Interviewer: The target is an EfeO-type cupredoxin-like domain-containing protein from Azospirillum.

Target sequence: MMSERGFAVGAAVLALWVGTAWAAEVVVEQQNKAFTPPSVTAQVGDTLTFTNGDLYTHNMFSGTLGHEFNLGGQNPGEKKSIRLTKAGTFEVECQIHPRMHLTVTVK

Starting minibinder sequence: QEEEEDDAEDDEDDPNGTFEEELKKLRRRYRRRFRREKRQIRRQGEKEGLSEEEVKRKIANLRKRLKREFKEDKKILRKNVAINEELRRRQQQ

Predicted starting complex, target first:
């Protein structure tokens, strides 16, 4: 006779962490002349933070209509952030290193 | 003169030349960006029924903004080229 004494209660602890969705921070690292990860999904109200782990200075530019910005130069070790106020999808690139591209989807 | 050739290939490579060579590429990218964003302003102006004066004002503002951004990116380029020159010097020991 096999009996399972339902110990399914342990999984309920993980649900407590999900309630921290006020203003999430989405982090994108710049390293080896690339954005990592190369695409992200965020929510309206989130903060998008760029870190620079490269030895070069980069900038973060978007020319997507409705999502235009240029955060200027970001030296190695600096952080720069923007608040995401509009839903949509936009591209971020470095004007110095034209192969650097990031896709951001804001829901 | 030679606009298509300048627009096509040099802009996609990472900077690895002299400052003057790379500055020429950066200038081409900004010229292309100005043309593209000016077209977007004109299309949006037609869609929204903006006056000719309002469209001209937006284009003038675009030109001023891109001039400032180009100046900043030129400084970044100079710094990054100097890093590459130092790396090459270390290679020579």
């Amino acid at each position: 006779m096999m009996s399972e004494r339902g110990f399914a209660v342990g999984a309920a602890v993980l649900a407590l962490w999900v309630g921290t969705a006020w203003a999430a921070e989405v982090v994108v690292e710049q390293q080896n002349k690339a954005f990592t990860p190369p695409s992200v999904t965020a929510q309206v109200g989130d903060t998008l933070t760029f870190t620079n782990g490269d030895l070069y200075t980069h900038n973060m530019f978007s020319g997507t209509l409705g999502h235009e910005f240029n955060l200027g130069g970001q030296n190695p070790g600096e952080k720069k952030s923007i608040r995401l106020t509009k839903a949509g999808t936009f591209e971020v690139e470095c004007q110095i290193h034209p192969r650097m591209h990031l896709t951001v989807t804001v829901k | 003169q030679e606009e298509e050739e300048d627009d096509a290939e040099d802009d996609e490579d990472d900077p690895n030349g002299t400052f003057e060579e790379e500055l020429k590429k950066l200038r081409r990218r900004y010229r292309r960006r100005f043309r593209r964003e000016k077209r977007q302003i004109r299309r949006q102006g037609e869609k929204e029924g903006l006056s000719e004066e309002e469209v001209k004002r937006k284009i003038a503002n675009l030109r001023k903004r891109l001039k400032r951004e180009f100046k900043e990116d030129k400084k970044i380029l100079r710094k990054n080229v100097a890093i590459n020159e130092e790396l090459r010097r270390r290679q020579q020991q």

Designer: All structures and binding changes discussed here are computed predictions, not experimental observations.

Interviewer: What do Glu37→Arg in the binder's second helix and Asp73→Asn in its third do?

Designer: The design ranks better and becomes the template that later steps modify. Asn73 keeps the aspartate's contacts with target Asn59 and Ile96 and adds a hydrogen bond to target Gln95, plausibly because an amide can donate as well as accept. Arg37 finds no lasting partner, though neither substitution is tested alone.

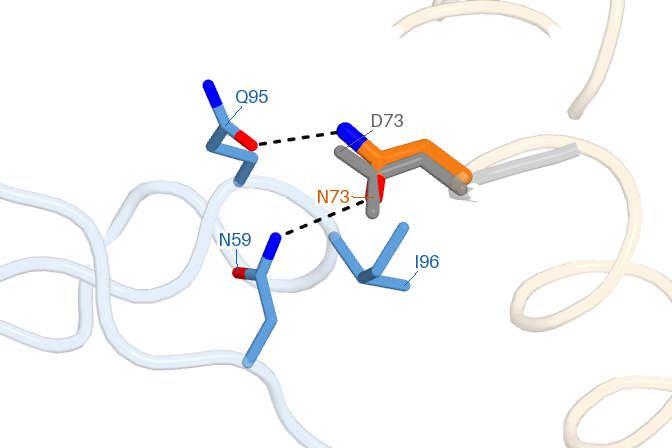
Asp73→Asn by target Asn59, Gln95 and Ile96, with the old side chain gray, the new one orange and target residues blue. Only one of the repeated predictions is pictured each time, with dashes for its possible hydrogen bonds; only those that persist from model to model count as bonds in the text.

Interviewer: What about Ile76→Ser with Asn80→Leu, both in the third helix?

Designer: The pair ranks far worse, and no reliable binding position emerges. In the template, Ile76 lies against target Thr57, Gly73 and Ile96, while Asn80 hydrogen-bonds to the backbone of that threonine. Serine offers little nonpolar surface and leucine cannot form that bond, so either could be responsible.

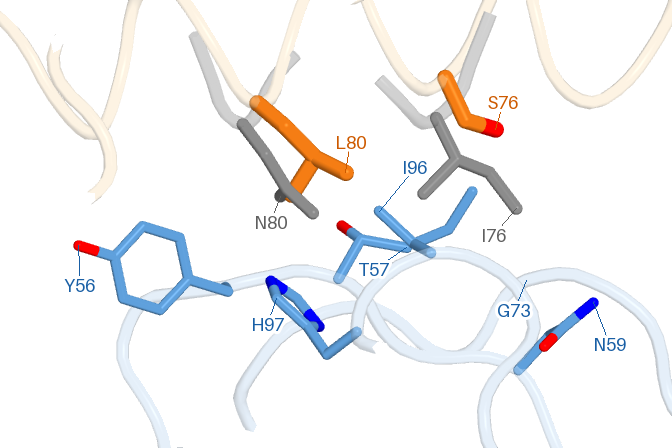
Asn80→Leu and Ile76→Ser, overlaid on the earlier pose, near target Tyr56, Thr57 and Ile96.

Interviewer: And Glu12→Lys with Asp14→Gly, in the binder's acidic loop?

Designer: These are predicted to be deleterious. Salt bridges from binder Asp14 to target Lys33 and from binder Asp13 to target Arg99 disappear. New backbone hydrogen bonds apparently cannot compensate for making the loop less negative beside these positive residues.

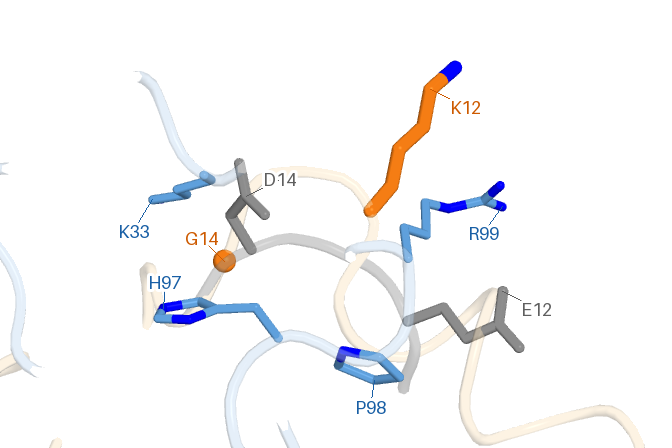
Asp14→Gly and Glu12→Lys near target Lys33, His97, Pro98 and Arg99.

Interviewer: How do Arg33→Ser, Gln40→Asp and Ile83→Val fare?

Designer: They score level with the template and are not kept. In the second helix, binder Arg33 only grazes the target and position 40 stays clear. In the third, valine preserves isoleucine's nonpolar contact with target Tyr56.

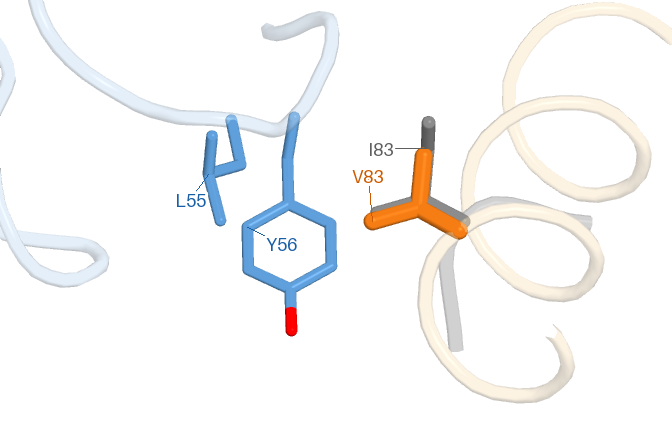
Ile83→Val beside target Leu55 and Tyr56.

Interviewer: What happens with Glu69→Asp in the third helix?

Designer: It is predicted to be neutral, so the template stands. The shorter acid hydrogen-bonds to target Asn70 instead of Gln95. Binder Tyr30 picks up a bond to that glutamine while binder Asn73 loses one to target Asn59, perhaps an even trade.

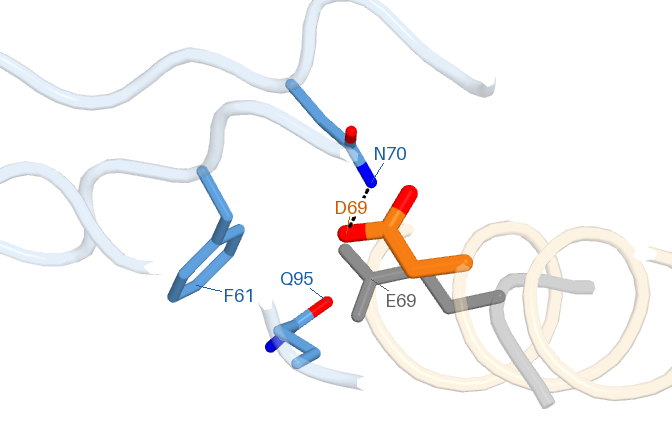
Glu69→Asp near target Phe61, Asn70 and Gln95.

Interviewer: And Tyr30→Met in the second helix?

Designer: The modelled interface improves, and this becomes the template. Both side chains merely brush target Gln95, but binder Arg37 gains a salt bridge to target Glu68, and binder Asn73 settles against that glutamine. The flexible methionine may help indirectly, by letting nearby residues adjust.

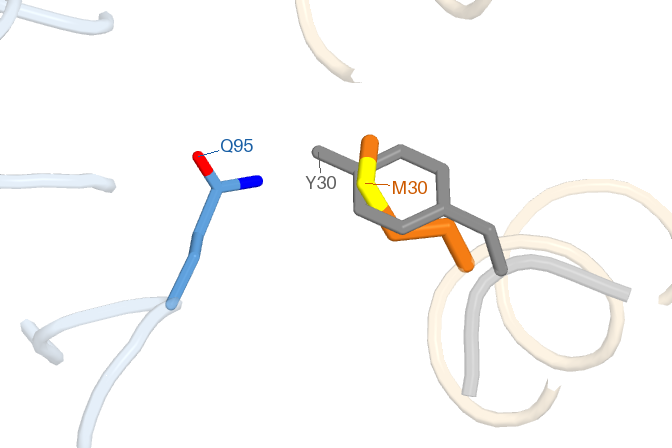
Tyr30→Met beside target Gln95.

Interviewer: What follows from Glu12→Ile in the loop and Leu77→Pro in the third helix?

Designer: The result scores far below the template, with its placement uncertain. Glu12 normally contacts target Pro98 and Arg99. Leu77 only skims target Ile96, but proline there could distort the helix beside binder Ile76. The two effects cannot be separated.

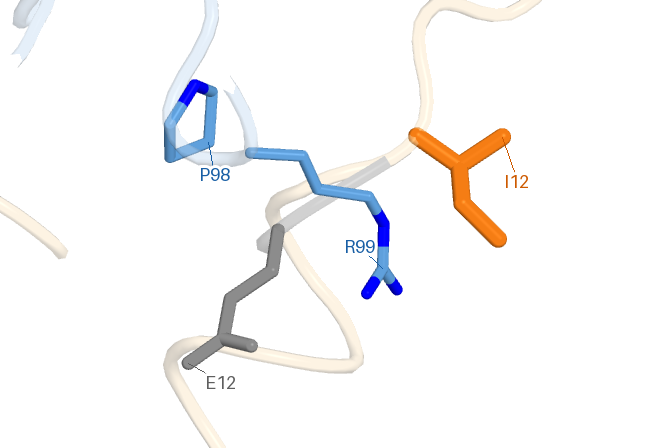
Glu12→Ile, overlaid on the earlier pose, near target Pro98 and Arg99.

Interviewer: What about Asp11→Ile, also in the loop?

Designer: The ranking is essentially unchanged, and so is the template. Either residue has only marginal contact with target Pro98, suggesting that this particular charge is dispensable.

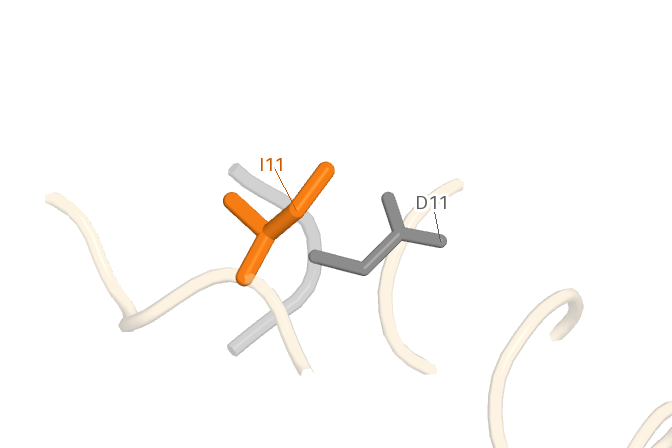
Asp11→Ile, with no target residue close enough to draw.

Interviewer: How does the third helix take Asn73→Glu with Leu87→Ile?

Designer: This variant is predicted to bind much more weakly. Glu73 still touches target Gln95 but loses the hydrogen bonds to it and to Asn59, along with the Ile96 contact. Position 87 stays at the fringe of target Tyr56, so the longer, charged residue at 73 is the likelier cause.

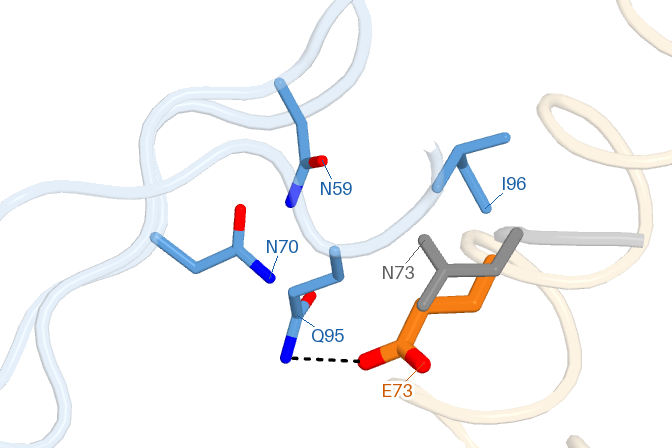
Asn73→Glu among target Asn59, Asn70, Gln95 and Ile96.

Interviewer: And Leu26→Tyr with Arg29→His in the second helix?

Designer: The modelled interface deteriorates sharply. His29 still meets target Pro98 but lacks arginine's hydrogen bond to the backbone of target Gln95, probably for want of reach. The binder's loop also sheds contacts. Tyr26, like the leucine, hardly reaches the target.

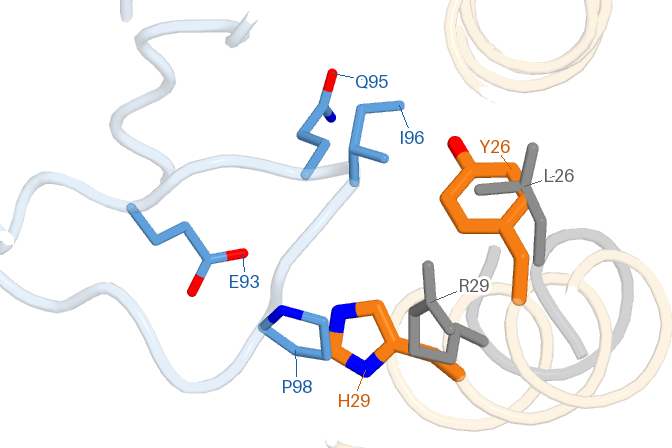
Arg29→His and Leu26→Tyr near target Glu93, Gln95, Ile96 and Pro98.

Interviewer: What does Ile76→Pro do?

Designer: It ranks far worse. Proline retains contact with target Thr57 and Ile96 but not Gly73, and the binder's loop loses contacts with target Lys33 and Arg99. A poorer fit or a strained helix may shift the whole binder.

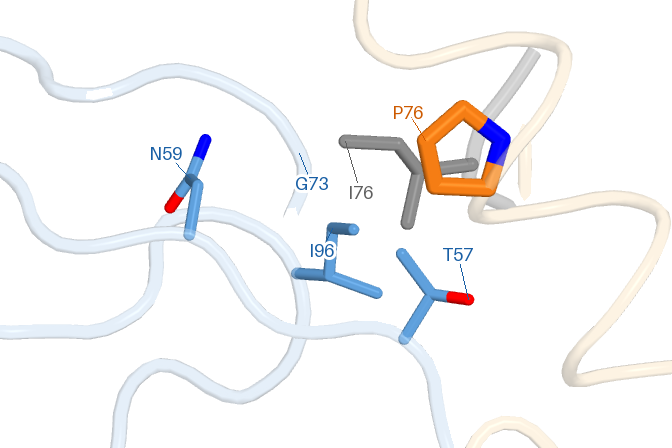
Ile76→Pro near target Thr57, Asn59, Gly73 and Ile96.

Interviewer: What about Arg33→Tyr with Asn84→Pro?

Designer: Together they are predicted to be neutral and are not carried forward. Tyr33 rests on target Phe61, as the arginine does. Pro84 gives up asparagine's hydrogen bond and contact with target Tyr56, while the loop rearranges its salt bridges. The contacts do not clearly explain why that loss is tolerated.

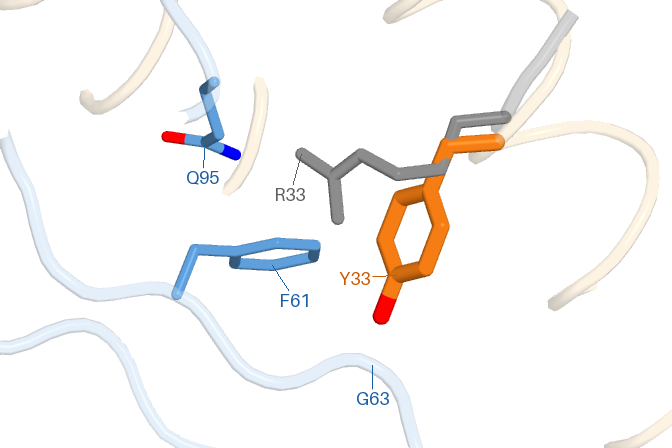
Arg33→Tyr near target Phe61, Gly63 and Gln95.

Interviewer: And Glu69→Arg with Leu87→Tyr?

Designer: That design scores well below the template, by a large margin. Arg69 loses the acid's hydrogen bond to target Asn70, and binder Arg37 loses its salt bridge to target Glu68. Tyr87 drifts clear of the target. A long, positive side chain may fit poorly at 69, though it is not tested alone.

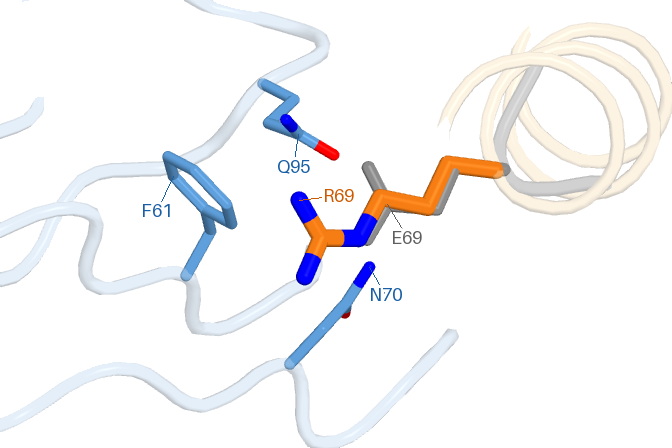
Glu69→Arg near target Phe61, Asn70 and Gln95.

Interviewer: What comes of combining Asp11→Ile, Arg33→Ser and Glu69→Asp?

Designer: The combination is predicted to bind more tightly and becomes the template. Asp69 hydrogen-bonds to both target Asn70 and Gln95, where glutamate bonds only to the former. Ser33 releases target Phe61, Ile11 stays peripheral, and binder Glu9 gains a salt bridge to target Arg99 as Asp13 loses its own. Each substitution appears in an earlier neutral step, so the gain may depend on their pairing or on binder Met30.

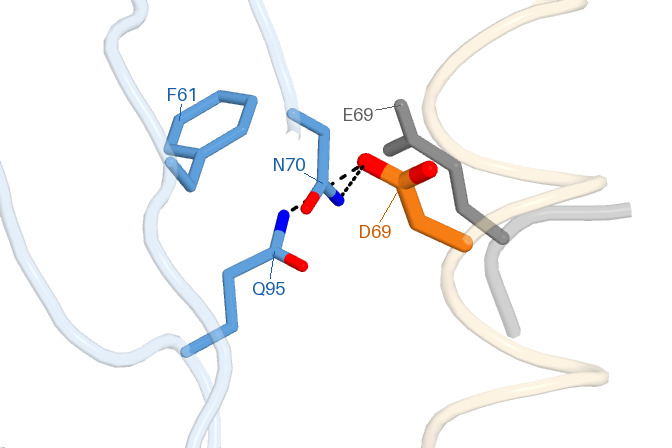
Glu69→Asp beside target Phe61, Asn70 and Gln95.

Interviewer: How about Arg29→Gln with Asp69→Ile?

Designer: They rank far worse, and the binder cannot be placed with confidence. In the template, Arg29 hydrogen-bonds to the backbone of target Ile96, and Asp69 bonds to target Asn70 and Gln95. Glutamine is shorter than arginine and isoleucine is nonpolar, so both anchors may be compromised.

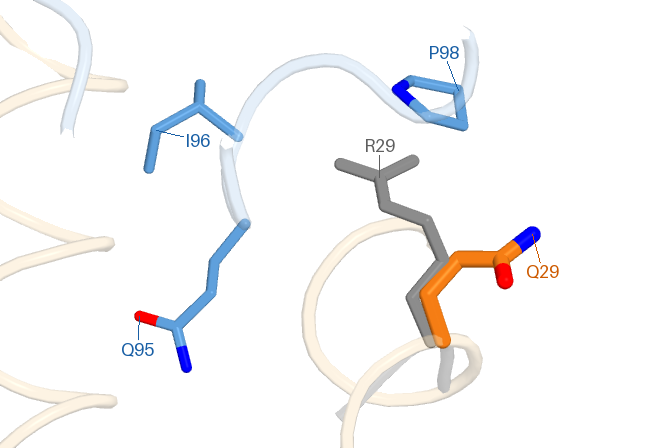
Arg29→Gln, overlaid on the earlier pose, near target Gln95, Ile96 and Pro98.

Interviewer: And Asp13→His, Arg29→Gly and Asp69→Asn?

Designer: The modelled interface deteriorates greatly. His13 loses the salt bridge to target Lys33, Gly29 has no side chain to reach target Ile96 or Pro98, and Asn69 holds target Asn70 but lets go of Gln95. Any of these could contribute.

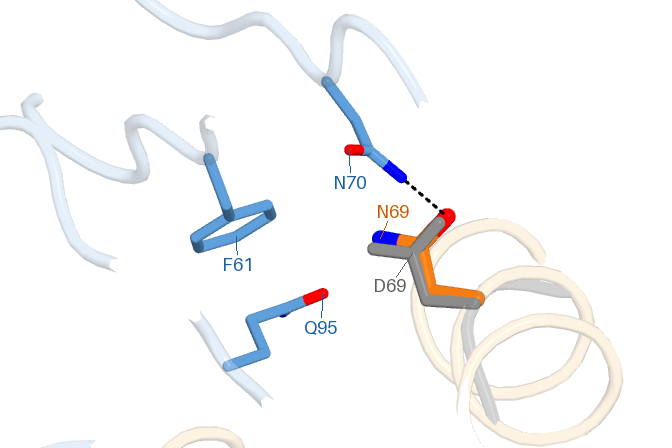
Asp69→Asn near target Phe61, Asn70 and Gln95.

Interviewer: What do Asn73→His and Ile76→Phe do?

Designer: They are predicted to be strongly deleterious, leaving no dependable docking arrangement. The original residues sit a helical turn apart, both against target Ile96. The bulkier rings may crowd that spot and disrupt the hydrogen bonds to target Asn59 and Gln95.

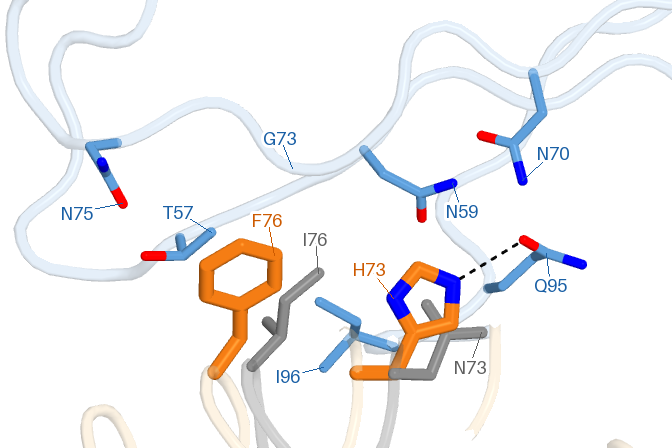
Asn73→His and Ile76→Phe near target Thr57, Asn59, Gln95 and Ile96.

Interviewer: And Leu26→Met with Ile83→Asp?

Designer: The pair ranks worse. Met26 remains peripheral, while Asp83 leaves target Tyr56. Binder Asn84 loses that tyrosine too, and binder Lys79 its hydrogen bond to target Asn75. Since valine keeps the contact at 83, the ring seems to prefer a nonpolar neighbor there.

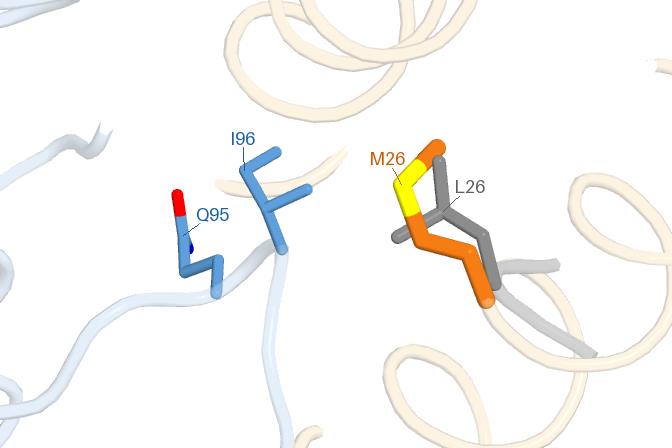
Leu26→Met near target Gln95 and Ile96.

Interviewer: Which design comes out on top?

Designer: The one carrying Asp11→Ile, Tyr30→Met, Arg33→Ser, Glu37→Arg, Glu69→Asp and Asp73→Asn. It ranks far better than the start, with a confidently predicted interface.

Its sequence: QEEEEDDAEDIEDDPNGTFEEELKKLRRRMRRSFRRRKRQIRRQGEKEGLSEEEVKRKIANLRKRLKRDFKENKKILRKNVAINEELRRRQQQ

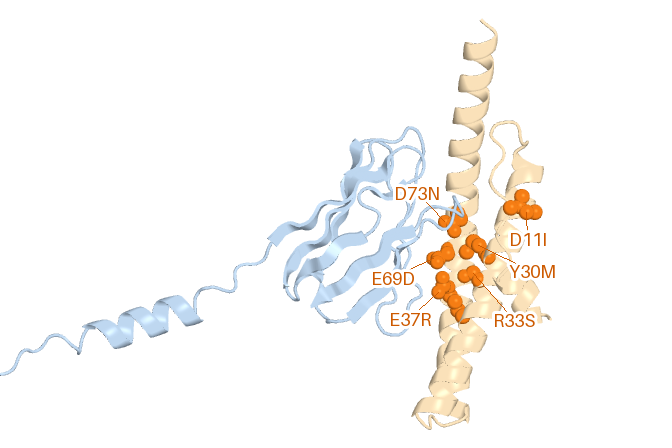
The final complex, with the target pale blue, the binder pale orange and side chains that differ from the start as orange spheres.

Interviewer: What does this target want from a binder?

Designer: Along the binder's third helix, the predictions favor short polar side chains at 69 and 73, aspartate and asparagine, bonding to target Asn70, Gln95 and Asn59. They favor isoleucine at 76 against target Thr57 and Ile96, then Asn80 and a branched nonpolar residue at 83 around target Tyr56.

In the second helix, they favor arginine at 29, reaching the target backbone near Pro98, and methionine over tyrosine at 30. Binder Arg37 ends up against target Phe61 and salt-bridged to Glu93. An acidic loop suits target Lys33 and Arg99, while binder positions 11 and 33 appear tolerant.

The predictions disfavor proline at 76 and, with less certainty because the substitutions come in groups, shorter residues at 29, larger ones at 73, arginine or isoleucine at 69, aspartate at 83, and removing the loop's acids at 12 to 14.